# A Nanobody Meets an Acylphosphatase: Reading an Interface Mutation by Mutation

How does a binder grip a surface that is greasy in one place, charged in another, and threaded with glycine-rich loops? That is the problem posed by this site on an acylphosphatase from a Clostridiaceae bacterium. Nonpolar and aromatic side chains need well-shaped nonpolar partners, lysines and a glutamate call for suitable charges, and the loops leave little room for error.

The binder is a nanobody, which meets its target mainly through three loops, CDR1, CDR2 and CDR3. Numbering simply runs along each chain as shown, not by an antibody scheme.

The target (possibly one domain of a longer protein): MVRDFFIIKGYVQGVGFRYFVSYTAKLYDLTGWIKNCDDGSVQMEAQGKKDSLEEFINKIKIGNGFCEIEDIFINEIKPVKNERNFKIIY

The starting nanobody: QVQLQESGGGLVQAGDSLRLSCAASGRISGLYAMGWFRQAPGKEREFVAASFYINTYADSVKGRFTISRNNAKNTVYLQMNSLKPEDTAVYYCVARLLYVDPVTGRVTFTDYWGQGTQVTVSS

Structure prediction before any mutation:
């Protein structure tokens, strides 16, 4: 199990990005959370199998076609126990 | 090379439905997304809906608008239900051709826009 923390910058708010990410995370059996930040960035944590997380990252870089990602910053963090869902935090 | 023509706009009352169509002419090949943006007077153009790997929507239209495609006709649709005065805008169809650099993984794109179709929702 690997857990990553993400800061995603670009045109990523108001364009359906959080929904796309949440949907995609569930397809790859990932758990975690995603939120919009006041500075226009998106932050998230995602946890799961290493190969699934790598595929997930590749998918979210393309997004829904209209998200425009300028930078993604990724740091590995300590996995959590007993996390069962991927949720959007408002 | 790719031309988009929107249709289906008009003047309706709050609570009404409209269906917008966007017909593409010319050849579209490769990785691409189809979508709808809108621009109200005095506001920035904003995302409405996209059809790509999955359909996605702006929060303000989720549950009321549905995007769909007919690939045989090269046409994308926007079904707009429960229209509100704040939905008043010029609606633009867009085709976005995506290129993923095989070395860097960087995503770049080329956009083709339609001329727009006016949707006006009176109270």

At the outset, binder residues Ala33, Phe37, Phe47, Ala50, Val94 and Arg96 gather around target Phe66. Arg96 also forms a salt bridge with target Glu68, and Asp59 forms one with target Arg18. CDR2 residues Phe52, Ile54 and Thr56 cover the neighbouring helices and loop.

Structures and shifts in binding alike are computer predictions; nothing here has been measured. Each mutant is built on the running best, which changes only when a mutant is predicted to surpass it.

## N55M, V94W, V107M

If N55M, V94W and V107M are made together, would you call the result a stronger or a weaker binder? Asn55 in CDR2 grazes target Tyr19. In CDR3, Val94 packs against target Phe66, while Val107 brushes Lys61 and Ile62.

Weaker, and by a wide margin, according to the prediction; the starting design remains the running best. The model gives no dependable placement for the mutant, so its new contacts can't be read. Trp94 may be too large for the space beside Phe66, but the three mutations are not separated.

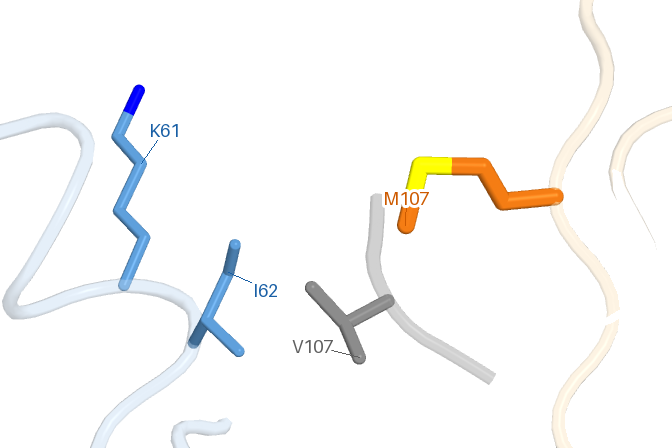
V107M near target Lys61 and Ile62, with the old side chain gray, the new one orange and the target blue, modelled onto the earlier design's pose. Throughout, dashed lines are the polar contacts of just the one model drawn; only those that persist from model to model count as bonds in the text.

## G35L, T56S, R96K

How would you classify the G35L, T56S, R96K mutant: affinity-enhancing, affinity-reducing or neutral? Gly35 in CDR1 lightly touches target Phe66. Thr56 packs on Tyr19, Phe20 and Asn64, with a hydrogen bond to Asn64. Arg96 packs on Phe66 and pairs with Glu68.

Affinity-reducing, with a large predicted drop, so the running best stands. Again the pose is too uncertain to interpret. Lysine keeps arginine's positive charge, so loss of charge is not the explanation; leucine's bulk in place of a glycine may be part of it.

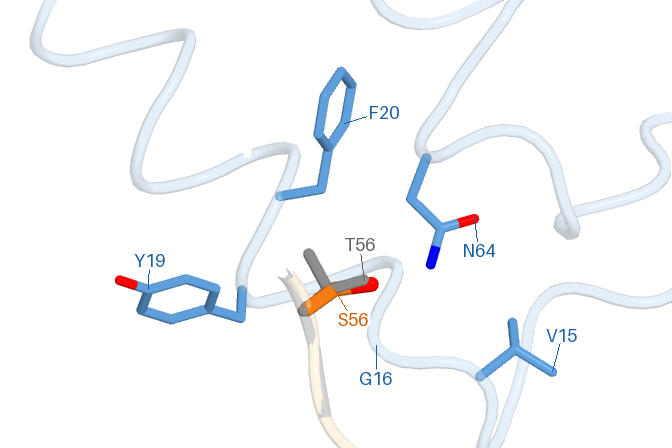
T56S near target Val15, Gly16, Tyr19, Phe20 and Asn64, modelled onto the earlier design's pose.

## A50P, F52I, F109Y

Can A50P, F52I and F109Y together be regarded as beneficial for engaging the target? Ala50 packs on target Phe66, and Phe52, also in CDR2, covers Ile62, Asn64 and Gly65. Phe109 in CDR3 lies against Glu68.

No, the combination is predicted to be detrimental, and the running best is unchanged. No reliable set of new contacts emerges. Proline restricts the backbone, which may disturb CDR2, though the other two mutations could contribute.

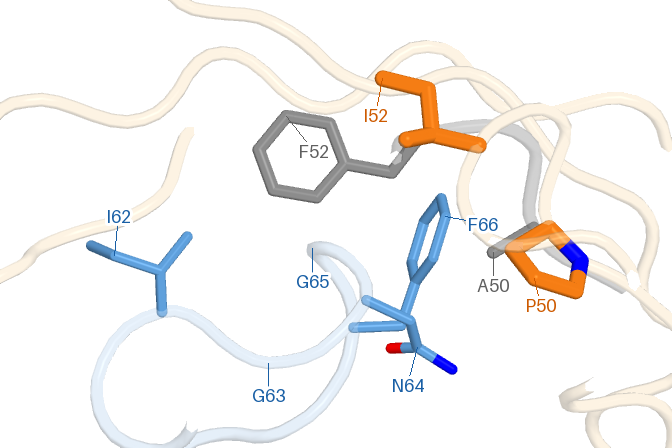
F52I and A50P near target Ile62, Gly63, Asn64, Gly65 and Phe66.

## I54Q, R96D

In which direction do I54Q and R96D shift affinity for the target? Ile54 in CDR2 packs on target Phe20 and Tyr23, while Arg96 packs on Phe66 and holds its salt bridge with Glu68.

Downward, and the predicted drop is large; the running best stays put. The modelled pose is not firm enough to describe. Aspartate probably repels Glu68 where arginine attracted it, although glutamine's polarity among nonpolar neighbours could also matter.

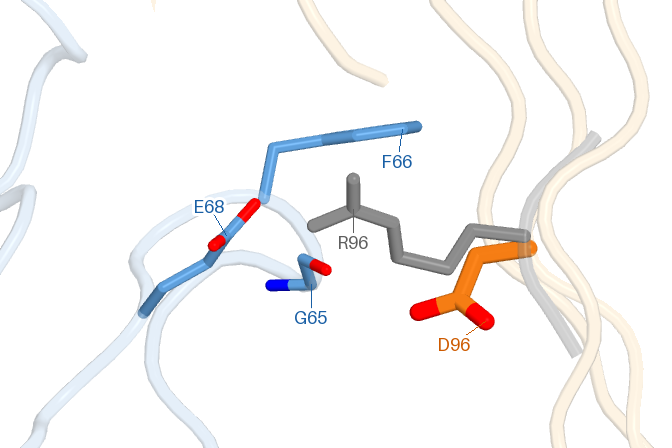
R96D near target Gly65, Phe66 and Glu68, modelled onto the earlier design's pose.

## Y32H, F109Y

If Y32H and F109Y are made, is the result a stronger or a weaker binder? Tyr32 in CDR1 has no steady contact with the target. Phe109 packs on target Glu68.

Neither; predicted binding is comparable to before, and the running best is not replaced. His32 still finds no steady partner, and Tyr109 only skims Gly65 and Cys67. With little contact gained or lost, a flat result is unsurprising.

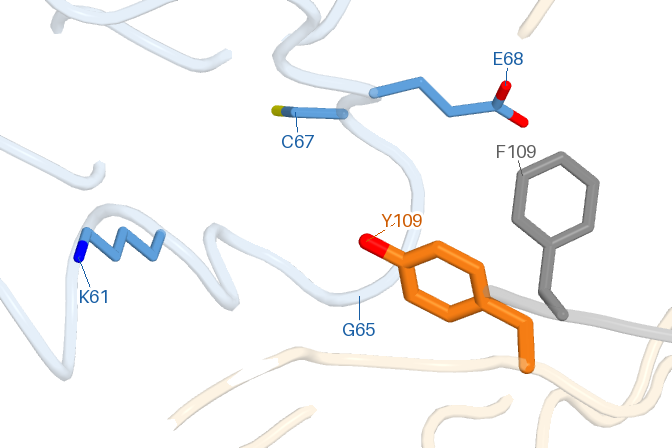
F109Y near target Lys61, Gly65, Cys67 and Glu68.

## A50Y, Y57L

Would you classify the A50Y, Y57L mutant as affinity-enhancing, affinity-reducing or neutral? Ala50 packs its small side chain on target Phe66. Tyr57, also in CDR2, lightly touches Gly16.

Affinity-reducing, and strongly so in the prediction; the running best holds. The mutant's placement is unclear. A tyrosine ring is far larger than alanine's methyl group and may crowd Phe66, but Y57L cannot be ruled out as a contributor.

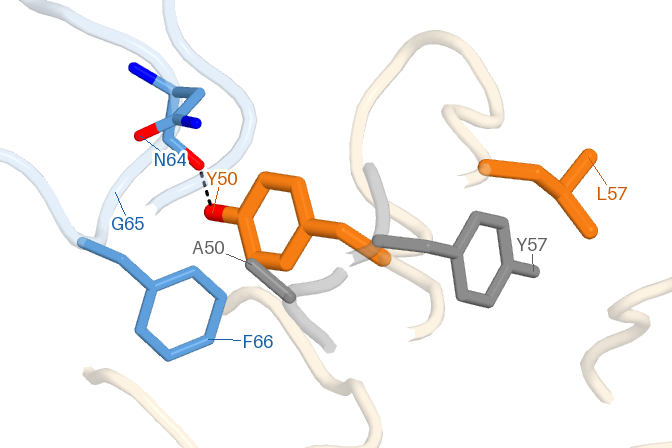
A50Y and Y57L near target Asn64, Gly65 and Phe66.

## F52T, V94L

Can F52T and V94L be regarded as beneficial for engaging the target? Phe52 packs on target Ile62, Asn64 and Gly65, and Val94 packs on Phe66.

No, the pair is predicted to be detrimental, so the running best remains. The model doesn't commit to a pose, and the contacts therefore don't explain the loss. Leucine is somewhat larger than valine and may fit less well beside Phe66, but F52T is just as open to suspicion.

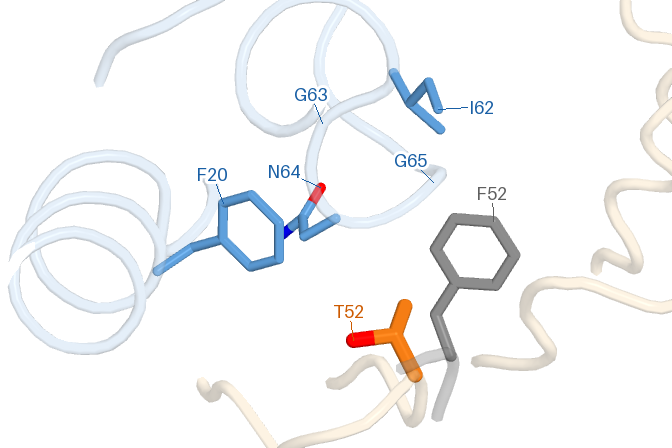
F52T near target Phe20, Ile62, Gly63, Asn64 and Gly65.

## A33S, R96F, V107L

Which way do A33S, R96F and V107L shift affinity? Ala33 in CDR1 packs on target Phe66. Arg96 packs there too and pairs with Glu68, while Val107 grazes Lys61 and Ile62.

Downward, with a large predicted loss; the running best carries on. No trustworthy contacts can be listed for the mutant. Phenylalanine might suit Phe66, but it has no charge to offer Glu68, which probably costs something. The other two mutations leave the blame shared.

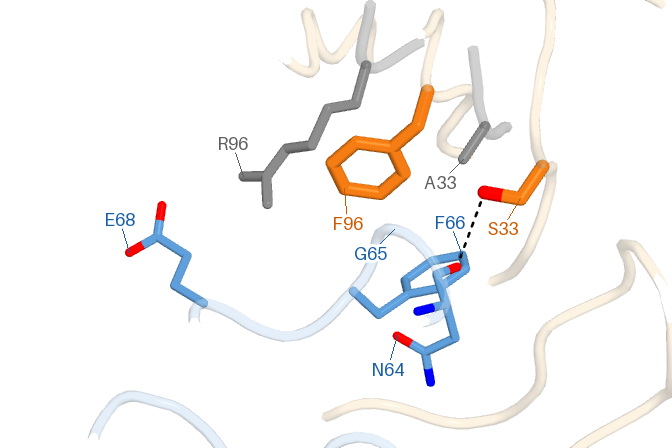
R96F and A33S near target Asn64, Gly65, Phe66 and Glu68.

## A33Q, T56V

If A33Q and T56V are made, would you expect a stronger or a weaker binder? Ala33 packs on target Phe66. Thr56 packs on Tyr19, Phe20 and Asn64 and hydrogen-bonds to Asn64.

Weaker, the prediction says, and the running best is kept. The pose is again unsettled. Glutamine is both larger and more polar than alanine, a doubtful match for Phe66, though T56V may play its own part.

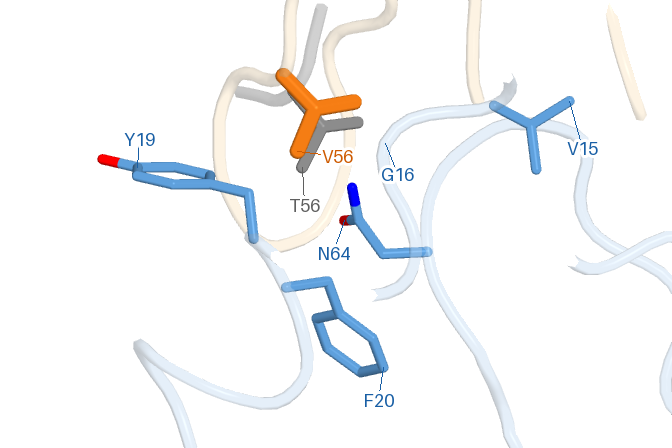
T56V near target Val15, Gly16, Tyr19, Phe20 and Asn64.

## Y32H, F52A, Y53W

How would you classify the Y32H, F52A, Y53W mutant: affinity-enhancing, affinity-reducing or neutral? Tyr32 has no steady contact with the target. Phe52 packs on target Ile62, Asn64 and Gly65, and Tyr53, its CDR2 neighbour, barely reaches Lys59.

Affinity-enhancing, with a large predicted gain. This mutant becomes the running best, so His32, Ala52 and Trp53 are carried forward.

Trp53 now packs on Phe20, Tyr23, Leu27 and Lys59, and its backbone hydrogen-bonds to Asn64. The His32 side chain hydrogen-bonds to the backbone of Gly65, while Ala52 makes only light contact with Asn64 and Gly65. Elsewhere, Ala33 gains packing on Gly65, and Ile54 gains packing on Tyr19 and a backbone hydrogen bond to Asn64. In exchange, Thr56 loses its packing and hydrogen bond at Asn64, and Val100 no longer packs on Ile62. Tryptophan's broad aromatic surface likely suits this nonpolar patch, but the three mutations arrive together and none can claim the gain alone.

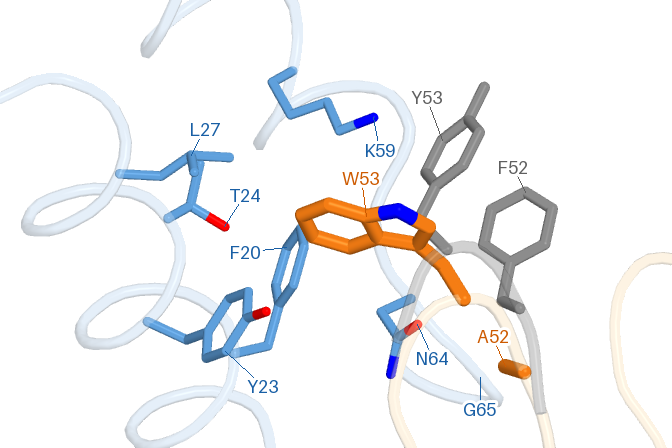
Y53W and F52A near target Phe20, Tyr23, Thr24, Leu27, Lys59, Asn64 and Gly65.

## T56Q, R96E

Can T56Q and R96E be regarded as beneficial in this new setting? Thr56 now packs on target Gly16. Arg96 packs on Phe66, its side chain hydrogen-bonds to the backbone of Phe66 and Cys67, and it keeps the salt bridge with Glu68.

No, they are predicted to be strongly detrimental, and the running best stays. The new arrangement cannot be resolved with confidence. Glutamate beside Glu68 likely replaces attraction with repulsion, though T56Q is not tested separately.

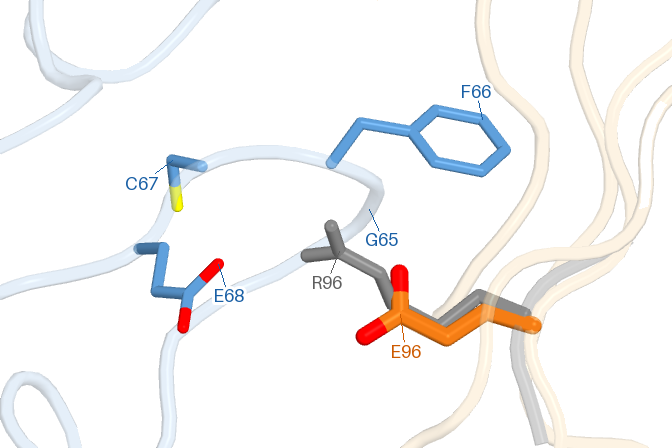
R96E near target Gly65, Phe66, Cys67 and Glu68, modelled onto the earlier design's pose.

## A33L, I54M

In which direction do A33L and I54M move affinity? Ala33 packs on target Gly65 and Phe66. Ile54 packs on Tyr19, Phe20 and Tyr23, and its backbone hydrogen-bonds to Asn64.

Downward, by a large predicted amount, leaving the running best as it was. The model shows no clear replacement contacts. Both new side chains are nonpolar, so added polarity is not the problem; leucine's extra size next to Phe66 may be.

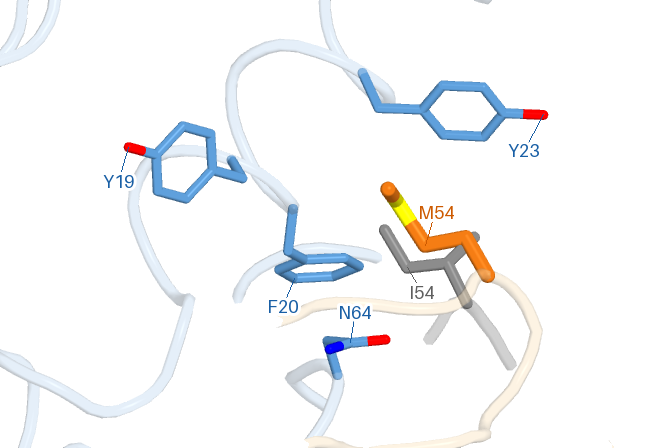
I54M near target Tyr19, Phe20, Tyr23 and Asn64.

## A33Y, G35A, T56R

If A33Y, G35A and T56R are made, is the result a stronger or a weaker binder? Ala33 packs on target Gly65 and Phe66, Gly35 lightly touches Phe66, and Thr56 packs on Gly16.

Weaker, and far weaker in the prediction; the running best is retained. How the mutant would sit is uncertain. All three mutations add bulk where small side chains meet the target, so crowding is a plausible cause, with no way to say which matters most.

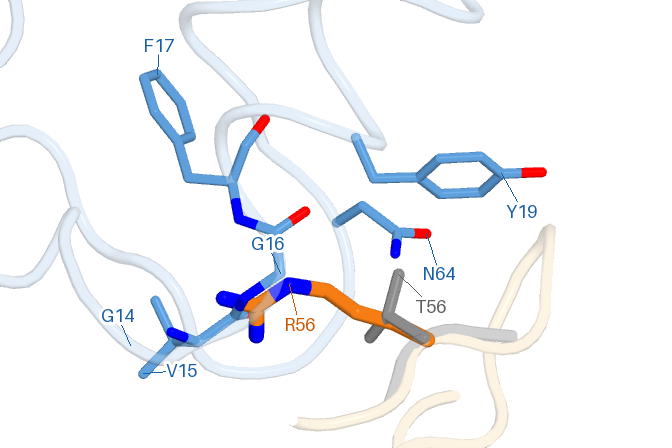
T56R near target Gly14, Val15, Gly16, Phe17, Tyr19 and Asn64, modelled onto the earlier design's pose.

## G35S, W53D, I54V

Is the G35S, W53D, I54V mutant affinity-enhancing, affinity-reducing or neutral? Gly35 lightly touches target Phe66. Trp53 packs on Phe20, Tyr23, Leu27 and Lys59, with a backbone hydrogen bond to Asn64. Ile54 packs on Tyr19, Phe20 and Tyr23, also with a backbone bond to Asn64.

Affinity-reducing, with a large predicted loss, so the running best survives. No pose is secure enough to read. Aspartate could attract Lys59, but it is small and charged and probably a poor substitute for tryptophan among nonpolar neighbours. The other mutations may add to the loss.

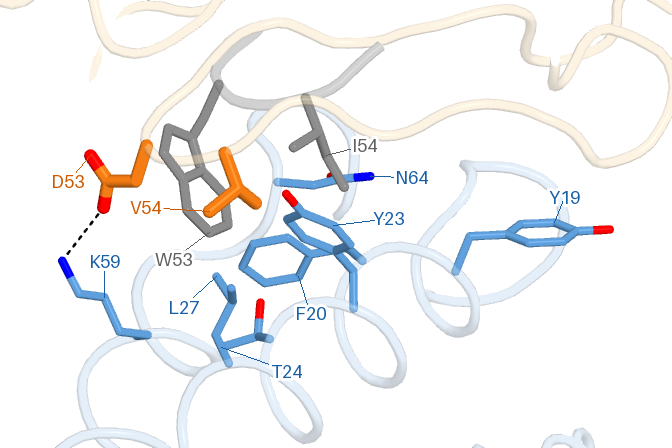
W53D and I54V near target Tyr19, Phe20, Tyr23, Thr24, Leu27, Lys59 and Asn64.

## V107I, F109Y

Can V107I and F109Y be regarded as beneficial for engaging the target? In the running best, Val107 has no steady contact with the target, and Phe109 only grazes Ile62.

Yes, the pair is predicted to be beneficial, a plain gain. It becomes the running best, and Ile107 and Tyr109 are carried forward.

Ile107 now packs on Ile62. The Tyr109 side chain hydrogen-bonds to the backbone of Ile62 and packs on Glu68. Isoleucine's larger nonpolar side chain and tyrosine's hydroxyl group both plausibly help, but their shares are not separated.

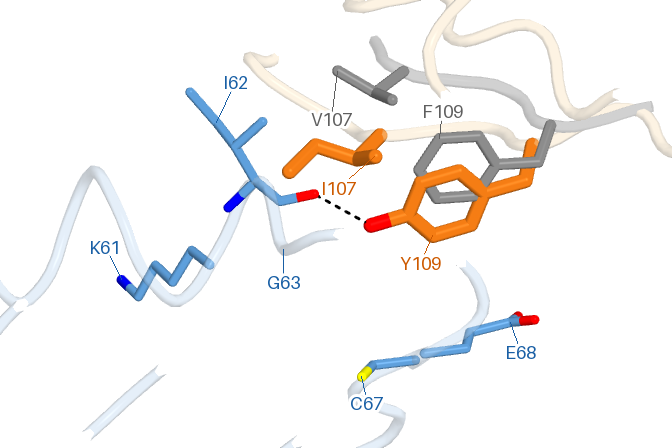
F109Y and V107I near target Lys61, Ile62, Gly63, Cys67 and Glu68.

## N55R, Y109H

Which way do N55R and Y109H shift affinity? Asn55 lightly touches target Tyr19. Tyr109 hydrogen-bonds to the backbone of Ile62 and packs on Glu68.

Downward, the prediction says, and the running best is unchanged. Arg55 still only grazes Tyr19. His109 packs on Glu68 and hydrogen-bonds to it, but the bond to Ile62 is gone. His32 gains a hydrogen bond to the backbone of Gly65, while framework residue Phe47 loses its packing on Phe66. The new polar contacts apparently don't make up for the losses, though the contacts alone can't settle the cause.

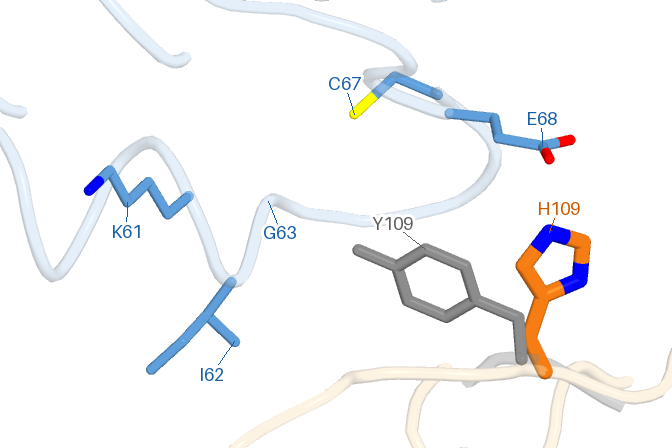
Y109H near target Lys61, Ile62, Gly63, Cys67 and Glu68.

## G35S, A50R, T56K

If G35S, A50R and T56K are made, would you call the result a stronger or a weaker binder? Gly35 lightly touches target Phe66, Ala50 packs on that same ring, and Thr56 packs on Gly16.

Weaker, by a large predicted margin; the running best stays. The mutant's contacts remain undefined. Arg50 brings size and charge to a spot where a small nonpolar side chain meets Phe66, a likely mismatch, though its companions may also contribute.

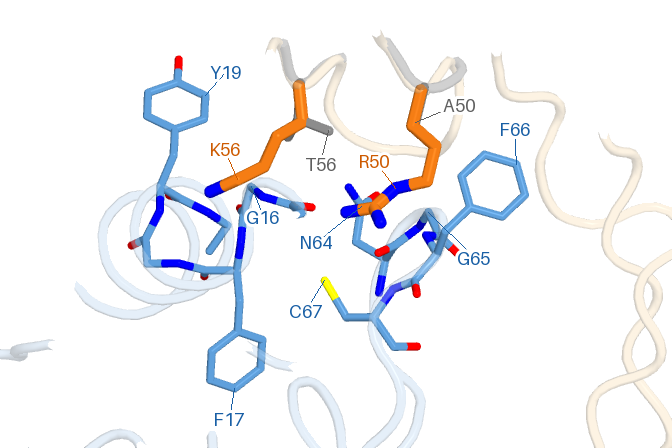
T56K and A50R near target Val15, Gly16, Phe17, Arg18, Tyr19, Phe20, Asn64, Gly65, Phe66 and Cys67, modelled onto the earlier design's pose.

## H32Y, A52G, Y109F

How would you classify the H32Y, A52G, Y109F mutant, which restores the starting residues at positions 32 and 109? His32 lightly touches target Ile62, Gly63, Asn64 and Gly65, and Ala52 grazes Asn64 and Gly65. Tyr109 hydrogen-bonds to the backbone of Ile62 and packs on Glu68.

Affinity-reducing, with a large predicted drop, so the running best is kept. Tyr32 actually gains contacts, hydrogen-bonding to the backbone of Ile62 and Gly63 and packing on Gly65. Gly52 touches what Ala52 did. Phe109 still packs on Glu68 but, lacking a hydroxyl, loses its bond to Ile62. Phe47 also stops packing on Phe66, and Ile107 on Ile62. These losses fit the direction of the result but don't fully explain its size.

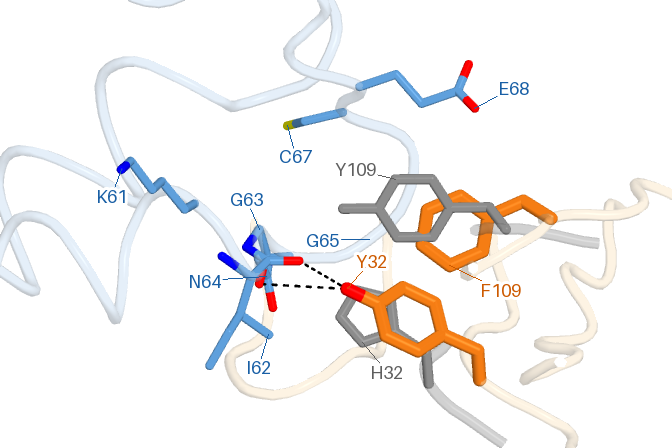
H32Y and Y109F near target Lys61, Ile62, Gly63, Asn64, Gly65, Cys67 and Glu68.

## The design that stands at the end

The overall best is the V107I, F109Y mutant, which differs from the starting design by Y32H, F52A, Y53W, V107I and F109Y. It is predicted to bind far more strongly than the start, and its modelled interface carries moderate confidence.

The final nanobody: QVQLQESGGGLVQAGDSLRLSCAASGRISGLHAMGWFRQAPGKEREFVAASAWINTYADSVKGRFTISRNNAKNTVYLQMNSLKPEDTAVYYCVARLLYVDPVTGRITYTDYWGQGTQVTVSS

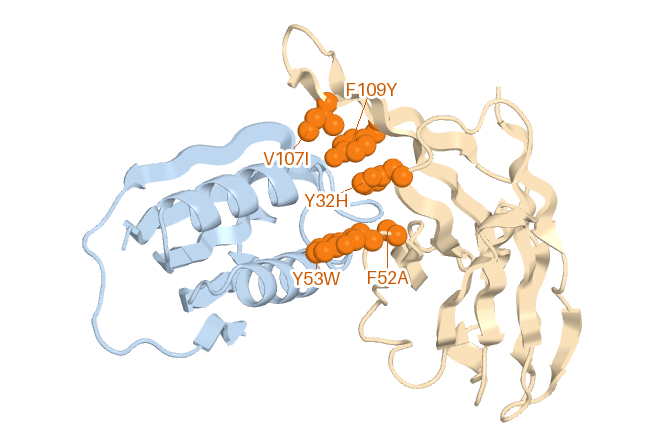
The whole final complex, with the target pale blue, the binder pale orange, and the side chains that differ from the start shown as orange spheres.

## What this target wants from a binder

The predictions favor a broad aromatic side chain at binder position 53, where Trp53 covers target Phe20, Tyr23, Thr24, Leu27 and Lys59. Beside it, they favor keeping Ile54 on Tyr19, Phe20 and Tyr23; glutamine, methionine and valine all appear in weaker mutants. Position 52 seems to manage with a small alanine when Trp53 is present.

Around target Phe66, the advice is to stay compact: alanine at 33 and 50, glycine at 35, valine at 94. Larger replacements there, and the polar serine at 33, occur only in mutants predicted to be weaker. Arg96 looks worth keeping for Glu68 and the nearby loop backbone. Acidic residues invite repulsion, phenylalanine gives up the charge, and even lysine appears in a much weaker mutant.

At the edge of CDR3, the predictions favor Ile107 against Ile62 together with Tyr109, which reaches the backbone of Ile62 and packs on Glu68. Tyr109 is not a remedy by itself: its effect seems to depend on its surroundings. Thr56, near Gly16, is also best left alone, since none of its replacements appears in an improved mutant.

Most of these lessons come from mutations made in groups, so they are leads rather than proofs. Testing the mutations singly would show which ones carry the predicted effect.